Designing a minibinder against ribonuclease VapC

A glutamate sits beside an alanine near the end of a short helix in ribonuclease VapC from Streptomycetaceae. That helix and the nearby loops form the site addressed here by an 87-residue minibinder.

Target sequence: MIVADYLIDTSAVRRLLRDTALVLPWHASVEAGLVGVCPITELEILRSARNSGEAAHLDDWLGNLYLPYETDERDIRRARAVQRKLTHTGGHRAPGPSDLIIAATAERHRLALLHDDNDFEAIAKVTGQPLARVTGSLP

Starting binder: DFREQLEELREQIAELRGAPVDDDTFEEIRQVVRELKRIRRELLRELEESDDPELEEIWEELEEAFEEKLEVAREFVRRYEAQLRAQ

Predicted starting complex, target first:
């Protein structure tokens, strides 16, 4: 079922939490239910919590704003294949595992990846998947 | 009944086309999304327990409602962004 346009990654979630005025069009898109989130991003955001009360609040907040998209073993396999290609093309700053898995999840679900991290641009040069930077204009 | 609930939501979605760009409209869109998500969860539970072909038809109608909501939300956000830039 296709119920969103974008899958948001950790960098963009953090940017929206930090910069309410600078990224207003994406705040509107999130509130209008256009953006999904996967478990890797959820785990990374919840890891930022300083205590269990903050973790519960962040968990509720994520569930209220974002549509859930699953990650599974196919995304792990795709992430490894992409990592191999990036390594062999001479990329010096390989994207981390979380970025690779989130990108693979977005690719499999046919969602544009909403991000604020140049590592996704390197990934997309390999995969051709659509991207949107949270500091940019809506497409 | 799922069909009746979906029909009411699809009518609400249609009424949101061209709605004023304001906080009340945002809240209505969020409410529609919450209700669609609730129906989805309940329908998935029923599909795990039953082979009823009527439930599969309702699932297709749910997909259509989500697509209609998506179109309305895209247009609303475009108008919202344009309004902000004019200021």
């Amino acid at each position: 079922m296709i119920v969103a346009d974008y899958l948001i990654d950790t960098s963009a979630v953090r940017r929206l939490l930090r910069d309410t005025a600078l990224v207003l069009p994406w705040h509107a898109s999130v509130e209008a239910g256009l953006v999904g989130v996967c478990p890797i991003t959820e785990l990374e955001i919840l890891r930022s919590a300083r205590n269990s009360g903050e973790a519960a609040h962040l968990d509720d907040w994520l569930g209220n704003l974002y549509l859930p998209y699953e990650t599974d073993e196919r995304d792990i396999r795709r992430a490894r294949a992409v990592q191999r290609k990036l390594t062999h093309t001479g990329g010096h700053r390989a994207p981390g595992p979380s970025d690779l898995i989130i990108a693979a999840t977005a690719e499999r679900h046919r969602l544009a990846l909403l991000h604020d991290d140049n590592d996704f641009e390197a990934i997309a040069k390999v995969t051709g998947q659509p991207l949107a930077r949270v500091t940019g204009s809506l497409p | 009944d799922f069909r009746e609930q979906l029909e009411e939501l699809r009518e609400q979605i249609a009424e949101l086309r061209g709605a004023p760009v304001d906080d009340d409209t945002f809240e209505e869109i969020r409410q529609v999304v919450r209700e669609l998500k609730r129906i989805r969860r309940e329908l998935l539970r029923e599909l795990e327990e039953s082979d009823d072909p009527e439930l599969e038809e309702i699932w297709e109608e749910l997909e259509e409602a989500f697509e209609e909501k998506l179109e309305v939300a895209r247009e609303f956000v475009r108008r919202y962004e344009a309004q902000l830039r004019a200021q």

Every structure and effect described is a computer prediction, not a measurement. The binder meets the site with its second and third helices, and its Arg30 forms a salt bridge to that glutamate, the target's Glu31. Each mutant is made from, and compared with, the best design so far, called the parent.

1. Val77, on the binder's third helix, rests against the target's Leu34. Does Val77→Leu disrupt association with the target? Yes, association is predicted to be severely disrupted. The mutant cannot be placed on the target with confidence. Leucine is just as hydrophobic but reaches farther, so the space here may be too tight for it.

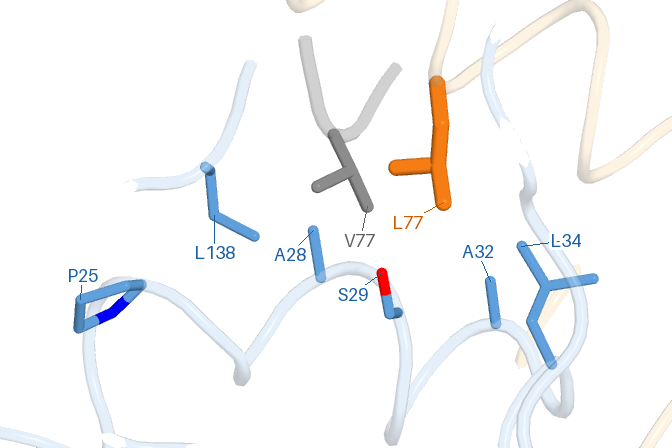
Val77→Leu near the target's Ala28, Ala32 and Leu34, with the old side chain gray, the new one orange and target residues blue. In every panel, a dashed line is a polar contact in that particular model; the text follows the consensus of the predictions, so the two can differ.

2. One turn along, the binder's Glu81 lies against the target's Leu138. Could Glu81→Arg weaken the interaction? Yes, it likely weakens it, according to the prediction. No reliable bound arrangement emerges. The swap reverses the charge and lengthens the side chain, but the original contact does not reveal which matters.

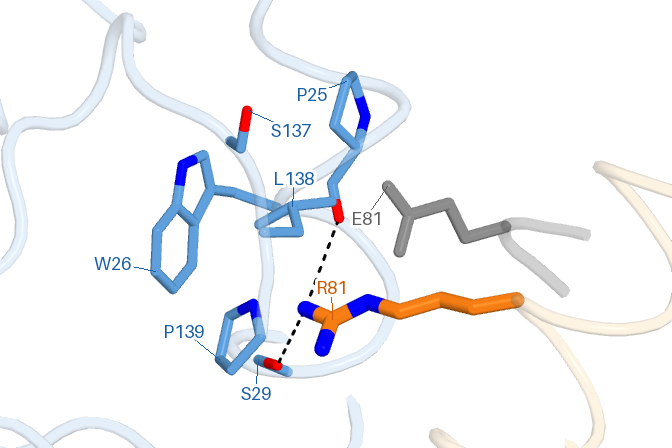
Glu81→Arg near the target's Pro25, Ser29 and Leu138.

3. Lys69, on the third helix, hydrogen-bonds to the backbone of the target's Gly33. What is the call on Lys69→Tyr: keep, cut or indifferent? Keep; predicted binding improves, and this mutant becomes the parent. Tyr69 bonds to the backbone of the target's Ala32 instead, while the binder's Glu63, Leu70 and Ala73 lose their packing against Met1, Ala4 and Ala32, respectively. A stiff, uncharged ring may present a hydrogen-bond donor at lower cost than a flexible lysine.

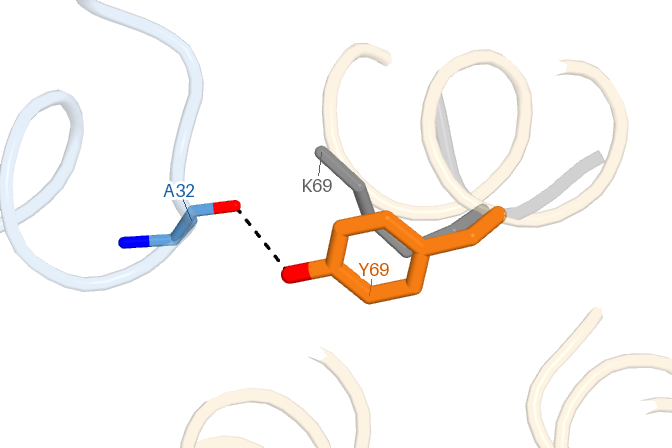
Lys69→Tyr beside the target's Ala32, with the old binder overlaid on the new.

4. Glu67, also on the third helix, only grazes the target's Met1. Does Glu67→Tyr strengthen, weaken or preserve binding? It preserves it, by this estimate, and the parent stays. The tyrosine finds no lasting partner, which suggests that this position lies outside the working interface.

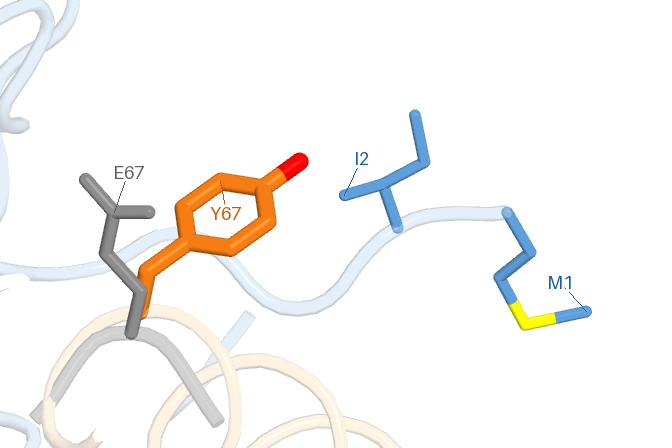
Glu67→Tyr near the target's Met1 and Ile2.

5. In the current parent, Arg40 on the second helix brushes the target's Pro68 and Glu70. Does Arg40→Glu strengthen the binder's hold? No, predicted binding gets much weaker. The binder shifts, bringing Glu40, Trp59 and Phe66 against the target's Met1 and giving Arg30 a hydrogen bond to the Asn64 backbone. Lys37 loses its bonds to the backbone of the target's Gly63 and Asn64, and Phe66 leaves Leu67. Repulsion between the new carboxylate and the target's Glu70 is a plausible trigger.

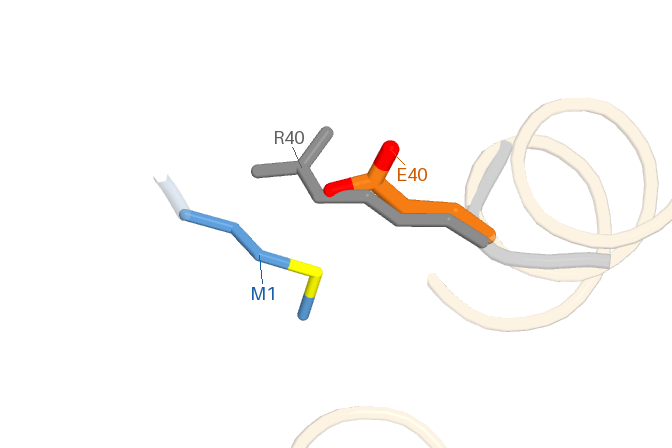
Arg40→Glu beside the target's Met1, with the old binder overlaid on the new.

6. Consider the binder's Arg40 again, lightly touching the target's Pro68 and Glu70. Does Arg40→Asn disrupt association? No, predicted association is essentially unaffected, and the parent is retained. Asn40 still skims Pro68. The positive charge appears dispensable, so the trouble with glutamate probably comes from adding a negative one.

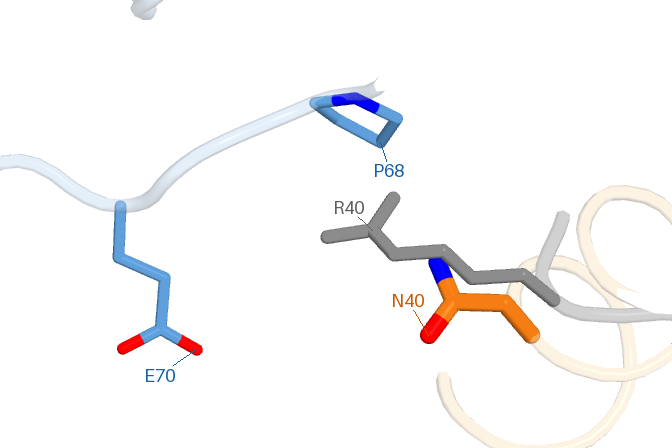
Arg40→Asn near the target's Pro68 and Glu70.

7. The binder's Glu67 makes only passing contact with the target's Met1. Could Glu67→Ile weaken the interaction? Unlikely; it is predicted to stay similar, and the swap is not adopted. Isoleucine hardly reaches Met1 either. A hydrophobic side chain presumably earns little without a surface to bury against.

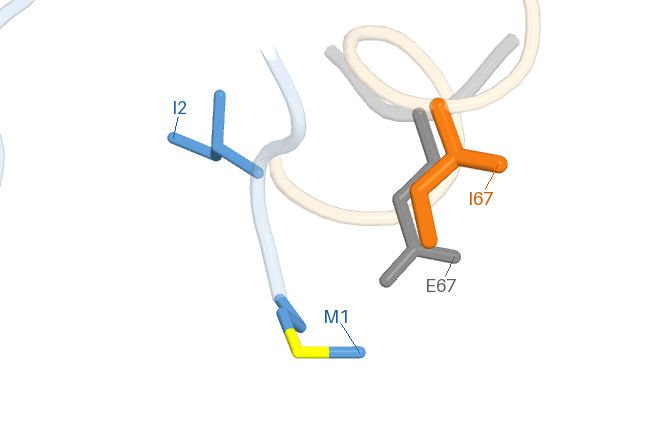
Glu67→Ile near the target's Met1 and Ile2.

8. In this parent, the binder's Glu81 leans on the target's Ala28. Is Glu81→Ala one to keep, cut or treat with indifference? Cut; predicted binding worsens. Ala81 has no stable contact with the target. Since arginine also fares poorly, glutamate may offer a useful combination of reach and charge, though it shows no salt bridge.

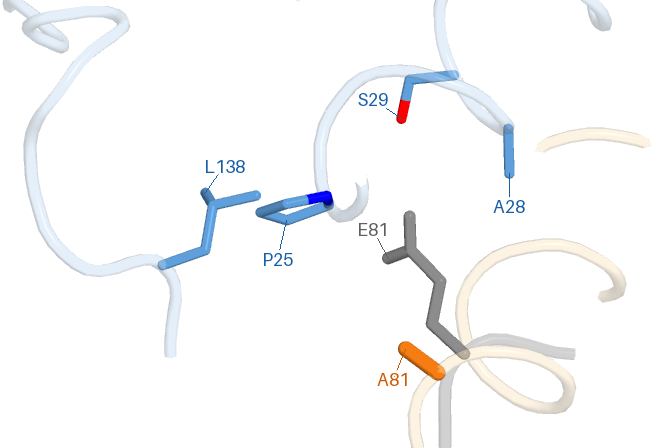
Glu81→Ala near the target's Pro25, Ala28, Ser29 and Leu138.

9. On the second helix, Phe26 covers the target's His27, Ala28 and Glu31, while Arg30 packs against Glu31 and forms a salt bridge with it. What is the best estimate for Phe26→Leu with Arg30→Thr: stronger, weaker or preserved binding? Weaker, by this estimate, so neither is kept. Leu26 retains only Ala28, and Thr30 hydrogen-bonds to the Glu31 backbone. Reduced coverage and the missing charge pair could each contribute, but this mutant cannot separate them.

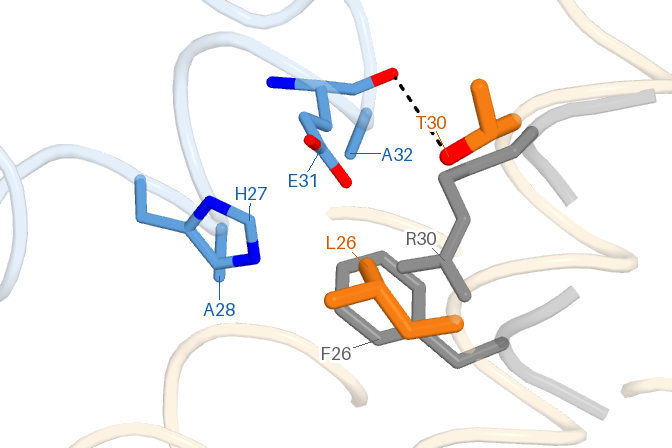
Phe26→Leu and Arg30→Thr near the target's His27, Ala28, Glu31 and Ala32.

10. The binder's Phe26 spans the target's His27, Ala28 and Glu31, and its Val77 sits on Ala28 and Leu34. Does Phe26→Met with Val77→Met strengthen the hold? No, binding is predicted to be far weaker, and the binding mode becomes uncertain. Flexible methionines may be poor substitutes for a flat ring and a compact branch, although the loss cannot be assigned to either swap.

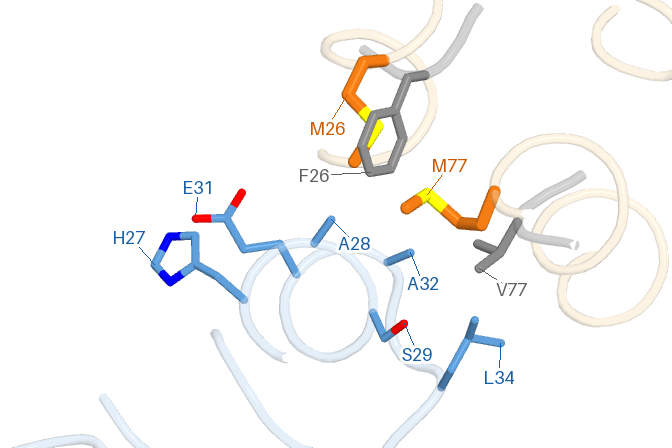
Phe26→Met and Val77→Met near the target's Ala28, Glu31 and Leu34.

11. Arg74, on the third helix, forms a salt bridge with the target's Asp5, hydrogen-bonds to the Val3 backbone and lies along Leu34. Does Arg74→Met disrupt association? Yes, predicted association suffers, and the parent stands. Met74 keeps only the Leu34 contact. Methionine mimics arginine's hydrocarbon stem, so the missing polar tip probably explains the decline.

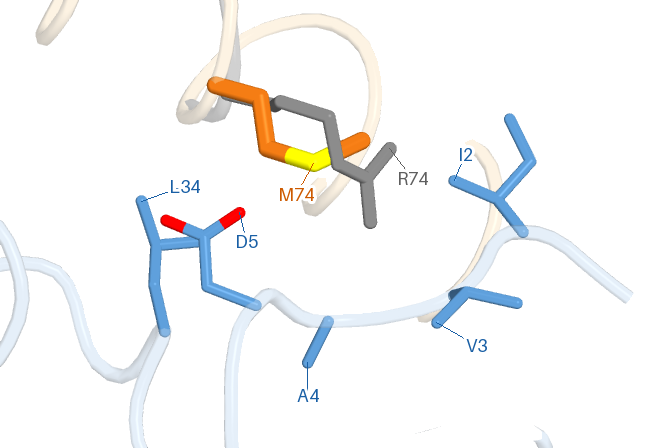
Arg74→Met near the target's Val3, Asp5 and Leu34.

12. Ile29, on the second helix, presses on the target's Ala32. Could Ile29→Arg weaken the interaction? Yes, it is expected to weaken it greatly. No trustworthy complex is obtained. A long, charged side chain probably fits badly against alanine's methyl group, which offers nothing to offset a buried charge.

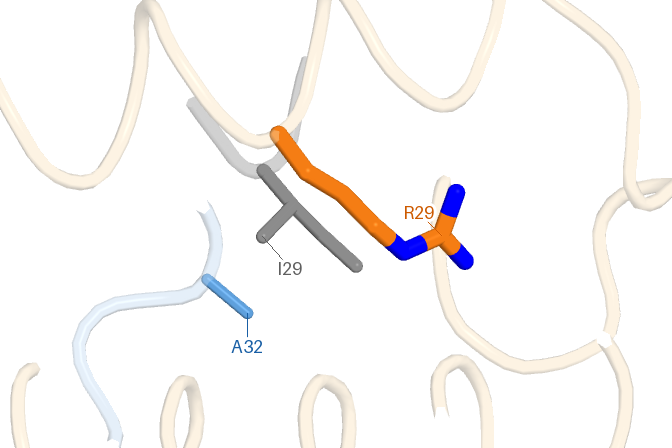
Ile29→Arg beside the target's Ala32.

13. Phe66, on the third helix, contacts the target's Leu67. What is the call on Phe66→Ser: keep, cut or indifferent? Cut; predicted binding worsens sharply. Ser66 makes no persistent contact, though the binder's Val33 now meets the target's Gly33. The lost ring need not be the cause, as serine's polarity and modest helix-forming tendency could also be responsible.

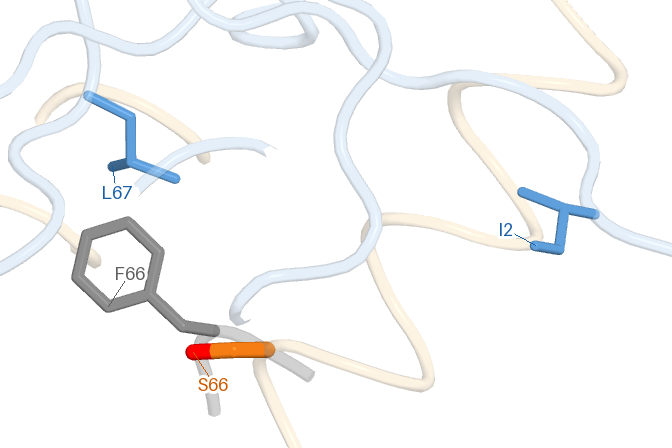
Phe66→Ser near the target's Ile2 and Leu67.

14. The binder's Val77 nestles against the target's Ala28 and Leu34. Would Val77→Ala strengthen, weaken or preserve binding? It weakens it greatly, by this estimate, leaving no dependable placement on the target. Alanine probably underfills a space that leucine overfills, suggesting a narrow size requirement.

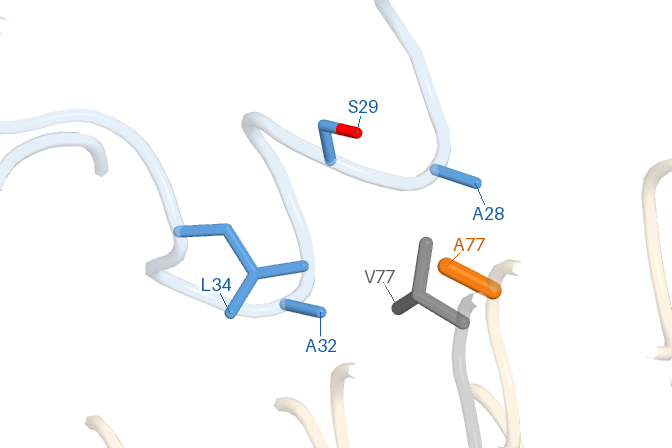
Val77→Ala near the target's Ala28, Ser29, Ala32 and Leu34.

15. The ring of the binder's Phe26 lies across the target's His27, Ala28 and Glu31. Does Phe26→His strengthen the hold? No, predicted binding gets much weaker. His26 only glances off His27 and Glu31 and loses Ala28. Histidine is aromatic but smaller and more polar, so a broad hydrophobic face seems to be what counts.

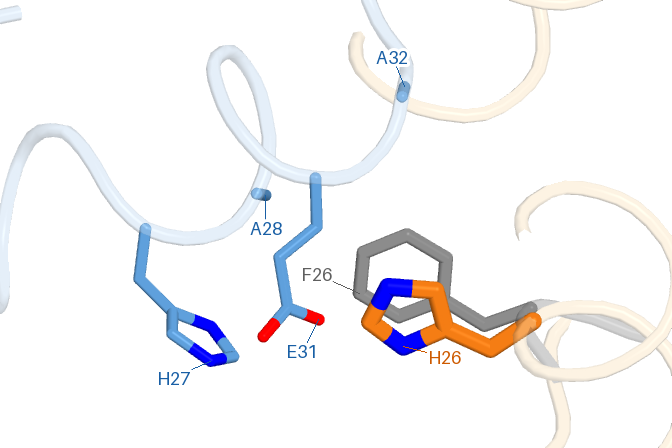
Phe26→His near the target's His27, Ala28, Glu31 and Ala32.

16. The binder's Asp22, in a loop, and Asp23, at the start of the second helix, have no regular contact with the target. Does Asp22→Asn with Asp23→Glu disrupt association? No, association is predicted to be promoted, and this mutant becomes the parent. Neither new residue engages the target, although the binder's Arg74 gains packing against the target's Asp5. The contacts do not really explain the improvement, and neither swap can be credited alone.

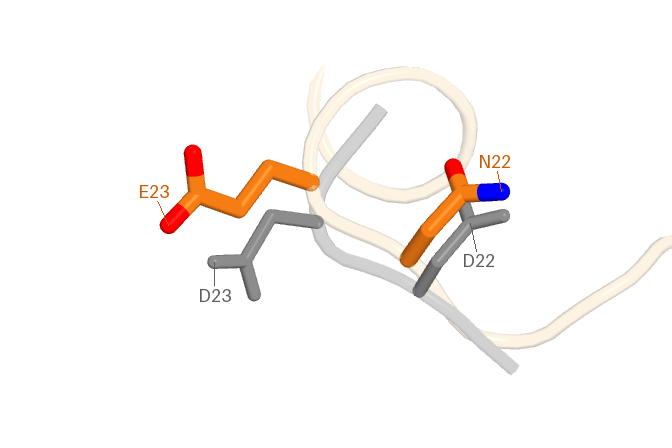
Asp22→Asn and Asp23→Glu, with no target residue close enough to be drawn.

17. Leu70, on the third helix, meets the target's Leu67. Could Leu70→Ile weaken the interaction? Yes, the prediction is that it does, so leucine stays. Ile70 contacts the target's Val3 and Leu34 instead. The binder's Phe26 picks up His27, while Arg74 loses its packing against Asp5. Branching nearer the backbone may redirect the side chain and unsettle Arg74, one turn away.

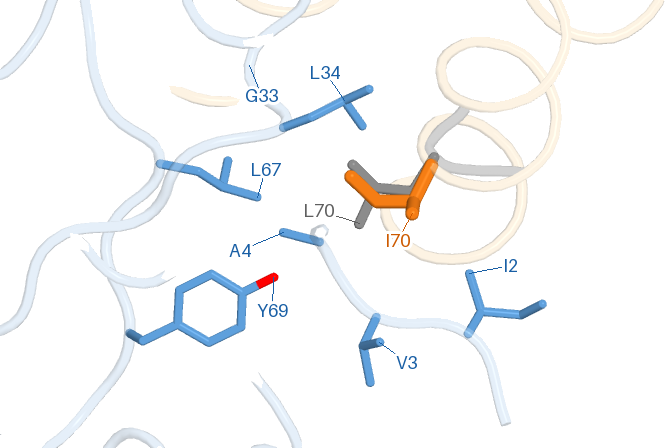
Leu70→Ile near the target's Val3, Leu34 and Leu67.

18. The binder's Phe66 still rests on the target's Leu67. Is Phe66→Ala one to keep, cut or treat with indifference? Indifferent; predicted binding is flat, and the parent remains. The binder repositions, so that Ala66 meets the target's Met1, Val33 and Leu36 meet Ile2, and Phe26 reaches His27. Arg40 loses its packing on the target's Pro68, and Arg74 its packing on Asp5 and Leu34. New contacts may offset those lost. Alanine's nonpolar, helix-favoring character could explain why it fares better than serine, though their parents differ.

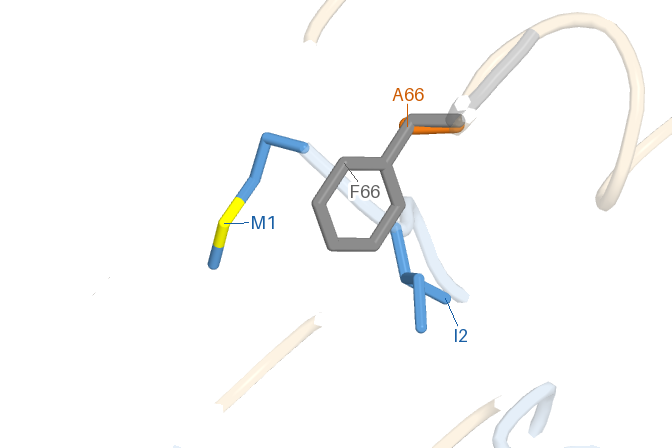
Phe66→Ala near the target's Met1 and Ile2, with the old binder overlaid on the new.

The best design overall is mutant 16, carrying Lys69→Tyr, Asp22→Asn and Asp23→Glu. It is predicted to bind far better than the starting binder, with a confidently modelled interface.

Final binder: DFREQLEELREQIAELRGAPVNEDTFEEIRQVVRELKRIRRELLRELEESDDPELEEIWEELEEAFEEYLEVAREFVRRYEAQLRAQ

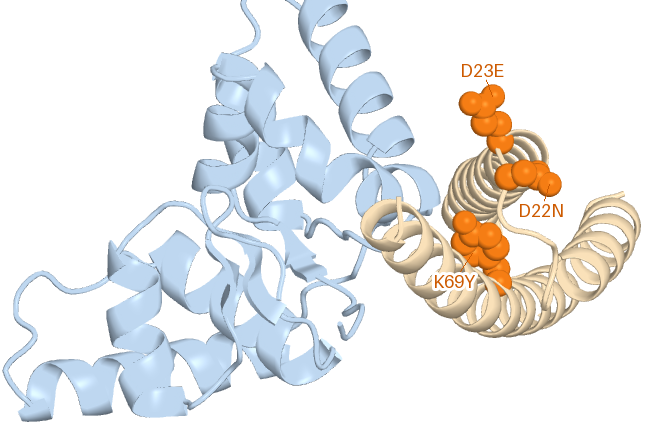
The final complex, with the target pale blue, the binder pale orange and side chains that differ from the start as orange spheres.

The predictions favor a binder that fits closely over the target's Ala28, Ala32 and Leu34. That means a broad hydrophobic ring at binder position 26, a nonpolar residue such as isoleucine at 29, and valine at 77, where both larger and smaller side chains fare badly. Leucine is preferred to isoleucine at 70, against the target's Leu67.

Around this patch, they favor the binder's Tyr69 bonding to the Ala32 backbone, Arg74 pairing with Asp5, and glutamate at 81. The best design also retains Arg30 against the target's Glu31, Lys37 against the Gly63 and Asn64 backbone, and the Asn22 and Glu23 pair, though none is tested alone. Binder position 67 tolerates varied side chains, 40 accepts asparagine, and 66 accepts alanine with a shift in binding mode. The predictions argue against glutamate at 40, arginine at 29 or 81, histidine at 26 and serine at 66.